The target is a Txe/YoeB family addiction module toxin from Actinomycetes.

Target sequence: MRVSFTTAGWEDYRCWQSEDRAVLRRVNRVIDDICRDDPFTGIGKPERLRYGVDAWSRRIDGEHRLVYRVEGESLLILQARYHY

Starting nanobody, numbered sequentially along the chain: QVQLQESGGGLVQAGGSLRLSCAASGGTFSRIDYGWFRQAPGKEREFVAASSRSGGSTYYADSVRGRFTISRDNAKNTVYLEMNSLKPEDTAVYYCAAGQLIRYRGQIGFVFDFWGQGTQVTVSS

A model of the two together, with the target as the first chain:
Amino acid sequence: MRVSFTTAGWEDYRCWQSEDRAVLRRVNRVIDDICRDDPFTGIGKPERLRYGVDAWSRRIDGEHRLVYRVEGESLLILQARYHY
Amino acid sequence: QVQLQESGGGLVQAGGSLRLSCAASGGTFSRIDYGWFRQAPGKEREFVAASSRSGGSTYYADSVRGRFTISRDNAKNTVYLEMNSLKPEDTAVYYCAAGQLIRYRGQIGFVFDFWGQGTQVTVSS
């Protein structure tokens, strides 16, 4: 499965590199799990968003979520942190 | 953990108005997105309105746009839903929700982790 990012998703991902490497490792673990077998079951309590955007979320930790779509064999990361 | 308590529901005639309130506690009010959802008997819970954090963009379901207004009062940690021109189809239990909004390609999505107990709105014909 190809992993891709929107500009916003990439900014979120890149910020973890400098702000909290432990969170980055958790994000990577979640992405790996999505790509392993079924993108819609696994770690982080996968949930489909209920309105508008056709996307799913998984918990990274108690605060942050990974928001993603699956398009064919591509995984698109829309968001990878909670925004205040 | 955020706690939410709705109030202001009741019985109103079609064409009437009602204001719902949602008192929020247990989090930083200005850093949270809030929404209103509703559920009629035998139907799935549906989106009504949402207010984003920080200077707050607002979003509405097509069925209520122009009739309902979501607002917030940061001093009182309270979210409001002003409902005007009410119709019998608006009859439902209304729920306040807290969480976050997601944006993609001009669309919004919601992840709401915290919900109130609901307040009944009944619109008679």

All structures and binding outcomes described here are computed predictions, not measurements.

The first step changes binder arginine 53 to tyrosine and aspartate 113 to tryptophan. Arg53, in CDR2, touches target His83 and Tyr84 and hydrogen-bonds to the His83 backbone; Asp113, in CDR3, forms salt bridges with target Arg59 and Arg65. The pair appears inconsequential for predicted binding, so the starting design remains the parent, the design on which edits are made. Tyr53 makes no lasting contact, while Trp113 lies against target Arg65 and Tyr82, perhaps offsetting the lost interactions.

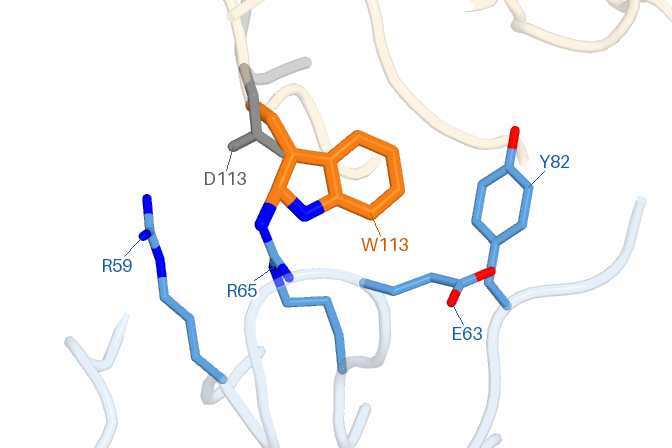
Aspartate 113 to tryptophan, with the old side chain gray, the new one orange, and target Arg59, Glu63, Arg65 and Tyr82 blue. In every panel, a dashed line is a polar contact in that particular model; a bond that most other predictions lack is treated as absent in the text.

The next step changes CDR3 isoleucine 108 to valine and phenylalanine 110 to aspartate. Both original residues rest on target Tyr51, and Ile108 pairs its backbone with target Val53. Relative to the parent, the edits seem to disfavor complex formation in the prediction and are dropped. No reliable pose emerges, and neither edit can be blamed alone.

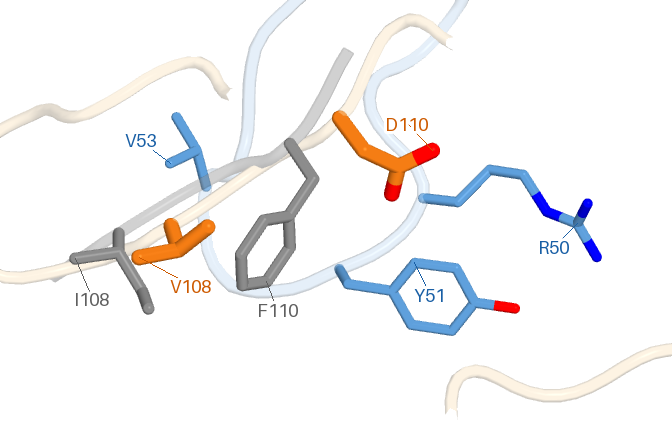
Isoleucine 108 to valine and phenylalanine 110 to aspartate, with target Arg50, Tyr51 and Val53.

Binder arginine 53 to serine shortens the side chain that reaches target His83 and Tyr84. In this variant, predicted binding is about as strong as in the parent, which stays. Ser53 only grazes target Tyr84, suggesting that the arginine's contacts are dispensable.

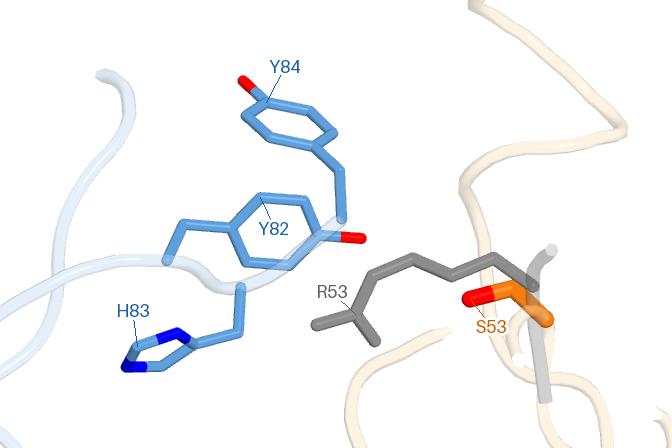
Arginine 53 to serine, with target Tyr82, His83 and Tyr84.

Isoleucine 102 to glycine removes a CDR3 side chain seated on target Leu49 and Val67. Carrying this edit, the binder is expected to attach less firmly, and the parent is kept. The variant cannot be placed with confidence; glycine probably sacrifices hydrophobic packing and loosens the loop.

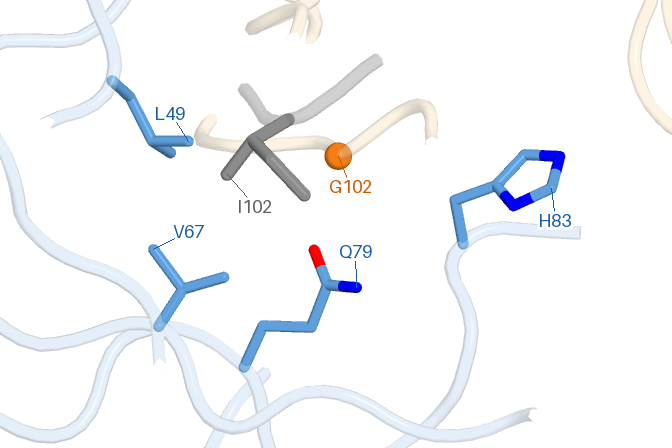
Isoleucine 102 to glycine, with target Leu49, Val67, Gln79 and His83.

Binder arginine 53 to leucine revisits the contact with target His83 and Tyr84. With leucine installed, the nanobody is predicted to prove a roughly equivalent binder, and the parent stands. Leu53 meets target Tyr82 and Tyr84. Elsewhere, binder Phe110 gains a backbone hydrogen bond to target Arg50, while binder Gln100 loses its bond to target Gln79. Position 53 seems tolerant of quite different chemistries.

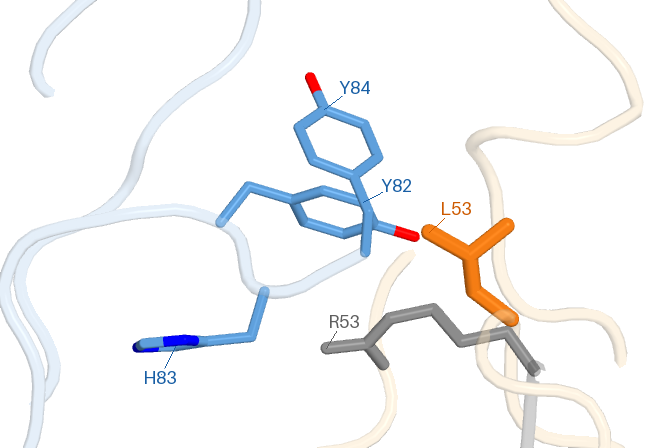
Arginine 53 to leucine, with target Tyr82, His83 and Tyr84.

The following step changes isoleucine 32 to glutamine in CDR1 and glutamine 100 to arginine in CDR3. Ile32 brushes target Tyr82, while Gln100 lies against that ring and hydrogen-bonds to target Gln79. If the binder undergoes both edits, its complex is predicted to form about as readily, so neither is kept. The pose shifts: Gln32 has no steady partner, and Arg100 bonds to the backbone of target Gly62 but sits near the like charge of target Arg65. Gains, including a salt bridge from binder Arg53 to target Glu63, may balance that repulsion and some lost packing.

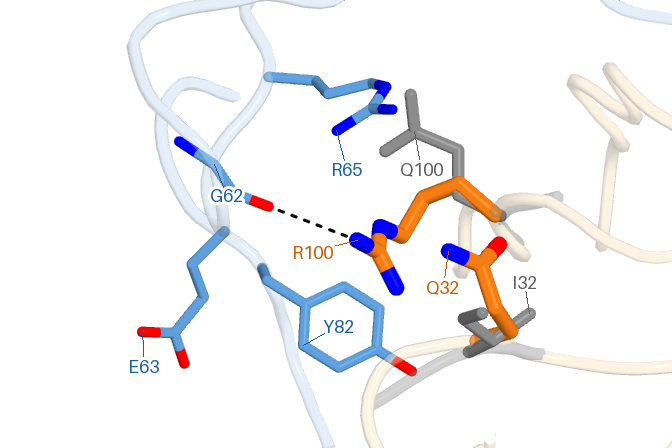
Isoleucine 32 to glutamine and glutamine 100 to arginine, with the parent overlaid on the new pose beside target Gly62, Glu63, Arg65 and Tyr82.

Binder isoleucine 32 to tyrosine enlarges the residue that brushes target Tyr82. The edit appears beneficial to predicted binding, and this variant becomes the parent. Tyr32 has no persistent target contact, although binder Phe110 gains a backbone hydrogen bond with target Arg50. The effect may be indirect, through loop conformation.

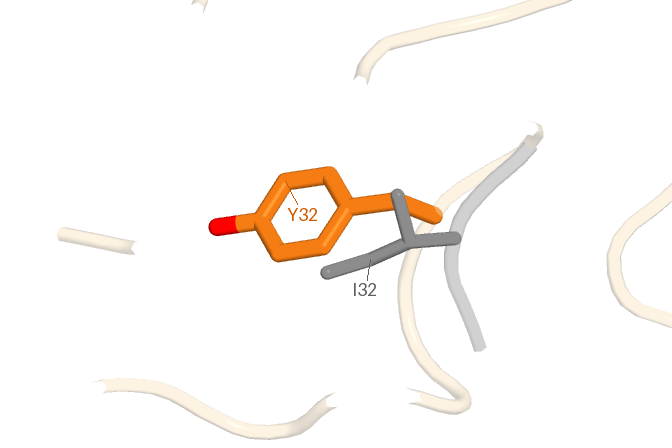
Isoleucine 32 to tyrosine, with the old binder overlaid on the new pose and no target residue near enough to draw.

Glycine 109 to arginine adds a long, charged side chain where CDR3 skims target Leu49, Arg50, Tyr51 and Val53. Relative to the parent, the edit is predicted to strongly disfavor complex formation and is discarded. No dependable pose results. Arginine plausibly lacks room here, and target Arg50 may repel it.

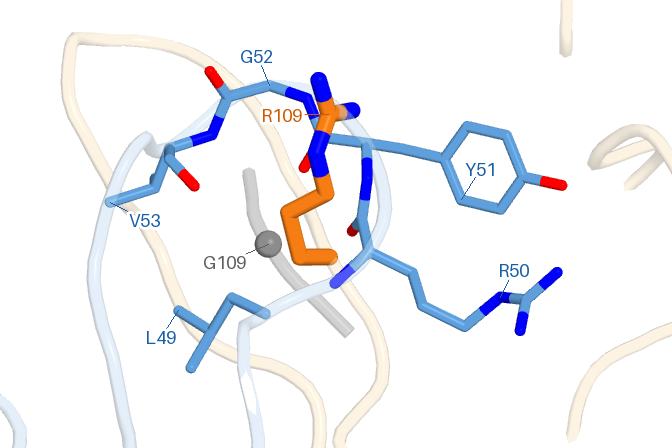
Glycine 109 to arginine, overlaid on the parent's pose, with target Leu49, Arg50, Tyr51, Gly52 and Val53.

Binder phenylalanine 110 to glutamate alters a residue whose backbone pairs with target Arg50. In this variant, modelled binding is weaker than in the parent, which is retained. Glu110 makes only glancing contact with target Leu49 and Tyr51, though binder Gly99 gains a backbone bond to target Tyr82. A carboxylate probably suits this largely nonpolar patch poorly.

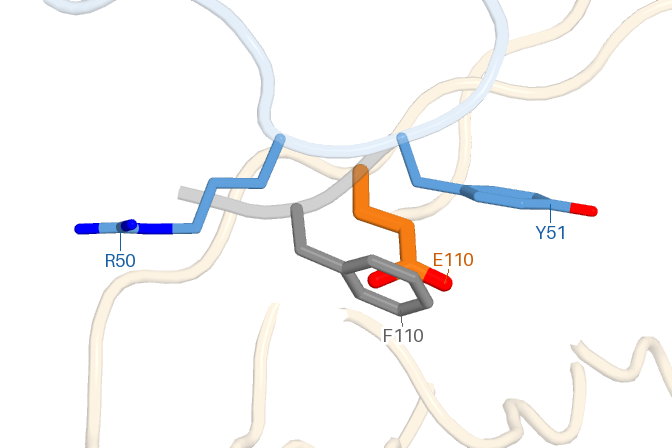
Phenylalanine 110 to glutamate, with target Arg50 and Tyr51.

Binder isoleucine 108 to valine now comes alone, in a parent where Ile108 lightly touches target Tyr51, Gly52 and Val53. Carrying valine, the binder is predicted to attach more firmly and becomes the parent. Val108 settles against target Tyr51 and forms backbone hydrogen bonds with target Gly52 and Val53. The smaller side chain may let the backbones approach. This points to aspartate 110 as the liability in the earlier pair, although the parent differed.

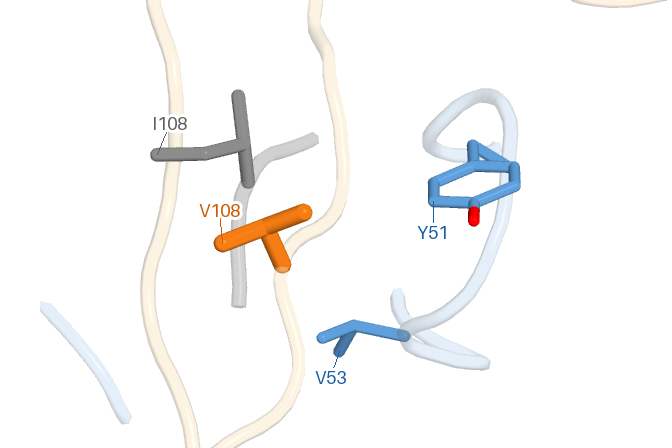
Isoleucine 108 to valine, with target Tyr51 and Val53.

Another step changes serine 52 to aspartate in CDR2 and leucine 101 to glutamine in CDR3. Neither original residue steadily touches the target. With both edits installed, the nanobody is predicted to prove a far superior binder, and both are carried forward. The new residues also lack steady contacts, while binder Tyr104 leaves target Thr6 and binder Val108 loses its bond to target Val53. The contacts do not explain the gain, and neither edit can be credited separately.

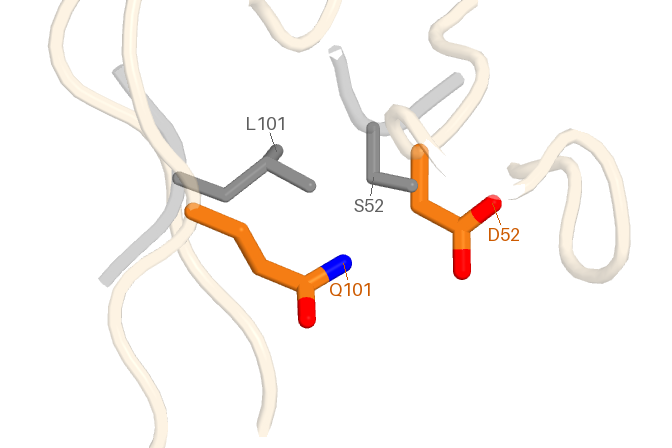
Serine 52 to aspartate and leucine 101 to glutamine, with no target residue near enough to draw.

Binder phenylalanine 110 to glutamate recurs in this parent, where Phe110 both pairs with the backbone of target Arg50 and leans on target Tyr51. If the binder undergoes this edit, its complex is expected to form far less readily, so phenylalanine stays. The pose is uncertain, but losing the ring may cost more now that it engages the target.

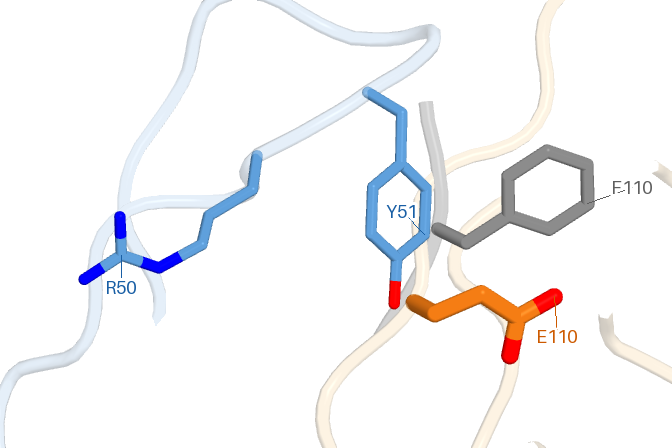
Phenylalanine 110 to glutamate, beside target Arg50 and Tyr51.

Tyrosine 59 to isoleucine replaces a CDR2 ring that also lies against target Tyr51. The edit appears highly detrimental to predicted binding and is not kept. Ile59 still touches target Tyr51, and contacts are even gained elsewhere, so they offer no clear explanation. An aromatic ring may simply fit better here.

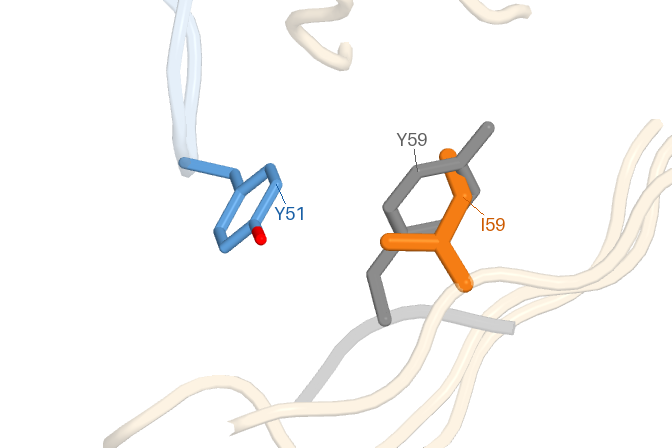
Tyrosine 59 to isoleucine, with target Tyr51.

Tyrosine 104 to glycine removes a CDR3 ring nestled against target Val53, Arg69, Leu76 and Leu78. Relative to the parent, the edit seems to strongly disfavor the modelled complex and is dropped. Gly104 holds no steady contact, and the backbone bonds to target Arg50 and Gly52 disappear, though binder Arg103 gains a salt bridge with target Glu11. The ring likely anchors the surrounding loop.

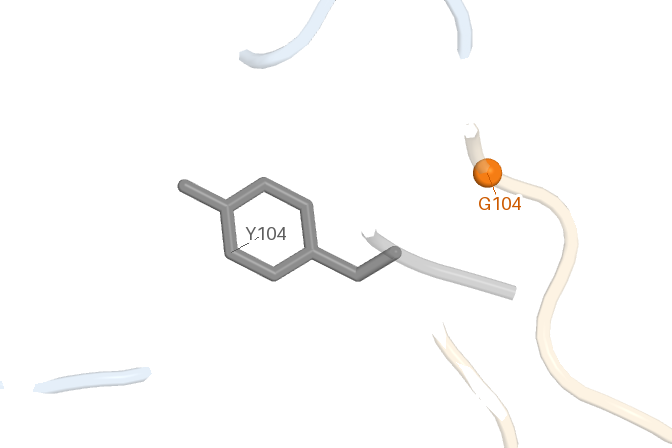
Tyrosine 104 to glycine, with the parent overlaid on the new pose and no target residue near enough to draw.

A further step combines binder tyrosine 59 to threonine with tyrosine 104 to isoleucine, replacing the rings on target Tyr51 and on the patch around target Leu76. In this variant, predicted binding is far weaker than in the parent, which stays. Thr59 still meets target Tyr51 and Ile104 touches target Val67 and Leu78, but the pose shifts and hydrogen bonds to target Gly52, Gln79 and His83 vanish. Smaller side chains may fail to hold the original alignment, though their individual shares are unresolved.

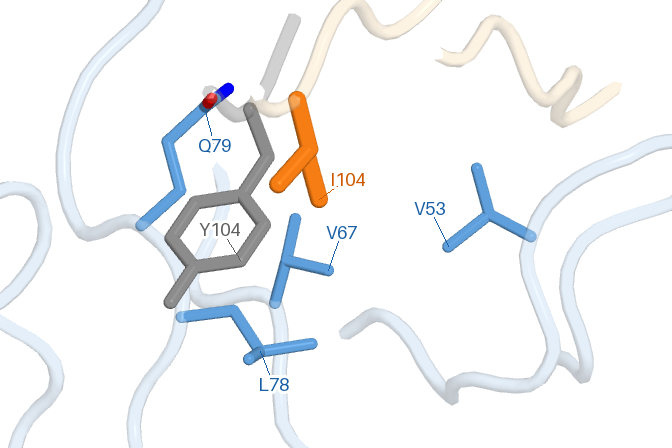
Tyrosine 104 to isoleucine, with the parent overlaid on the new pose beside target Val53, Val67, Leu78 and Gln79.

Glycine 99 to proline constrains the base of CDR3, where it grazes target Tyr82. Carrying proline, the binder is predicted to attach far less firmly, and the edit is discarded. No trustworthy pose is found; proline may forbid a backbone conformation that the loop needs.

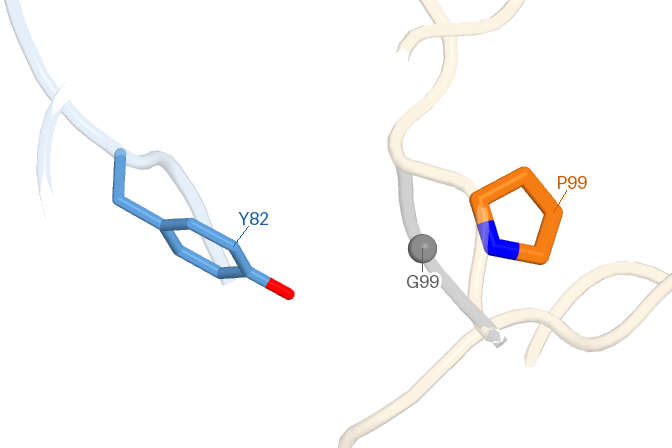
Glycine 99 to proline, with target Tyr82.

The best design overall carries isoleucine 32 to tyrosine, serine 52 to aspartate, leucine 101 to glutamine and isoleucine 108 to valine. It is predicted to bind far better than the starting nanobody, through a confidently modelled interface.

Final sequence: QVQLQESGGGLVQAGGSLRLSCAASGGTFSRYDYGWFRQAPGKEREFVAASDRSGGSTYYADSVRGRFTISRDNAKNTVYLEMNSLKPEDTAVYYCAAGQQIRYRGQVGFVFDFWGQGTQVTVSS

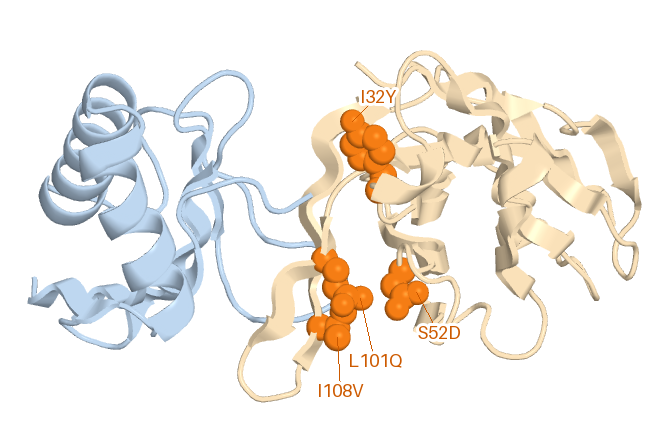
The whole final complex, with the target pale blue, the binder pale orange and the changed side chains as orange spheres.

The predictions favor a binder whose CDR3 covers the target's hydrophobic surface and pairs backbones with its loop at Arg50 and Gly52. That means an aliphatic Ile102 against target Leu49 and Val67, an aromatic Tyr104 against target Val53, Arg69, Leu76 and Leu78, and rings at binder positions 59 and 110 against target Tyr51. Valine is preferred to isoleucine at binder position 108, and glycine is best retained at 99 and 109. Binder Tyr32 and the Asp52 and Gln101 pair are favored despite lacking steady target contacts.

The polar contacts of binder Arg53, Gln100 and Asp113 seem more negotiable, although the latter two change only in paired edits. The predictions disfavor stripping the side chain from binder position 102 or 104, losing the ring at 59, and placing an acid at 110, arginine at 109 or proline at 99.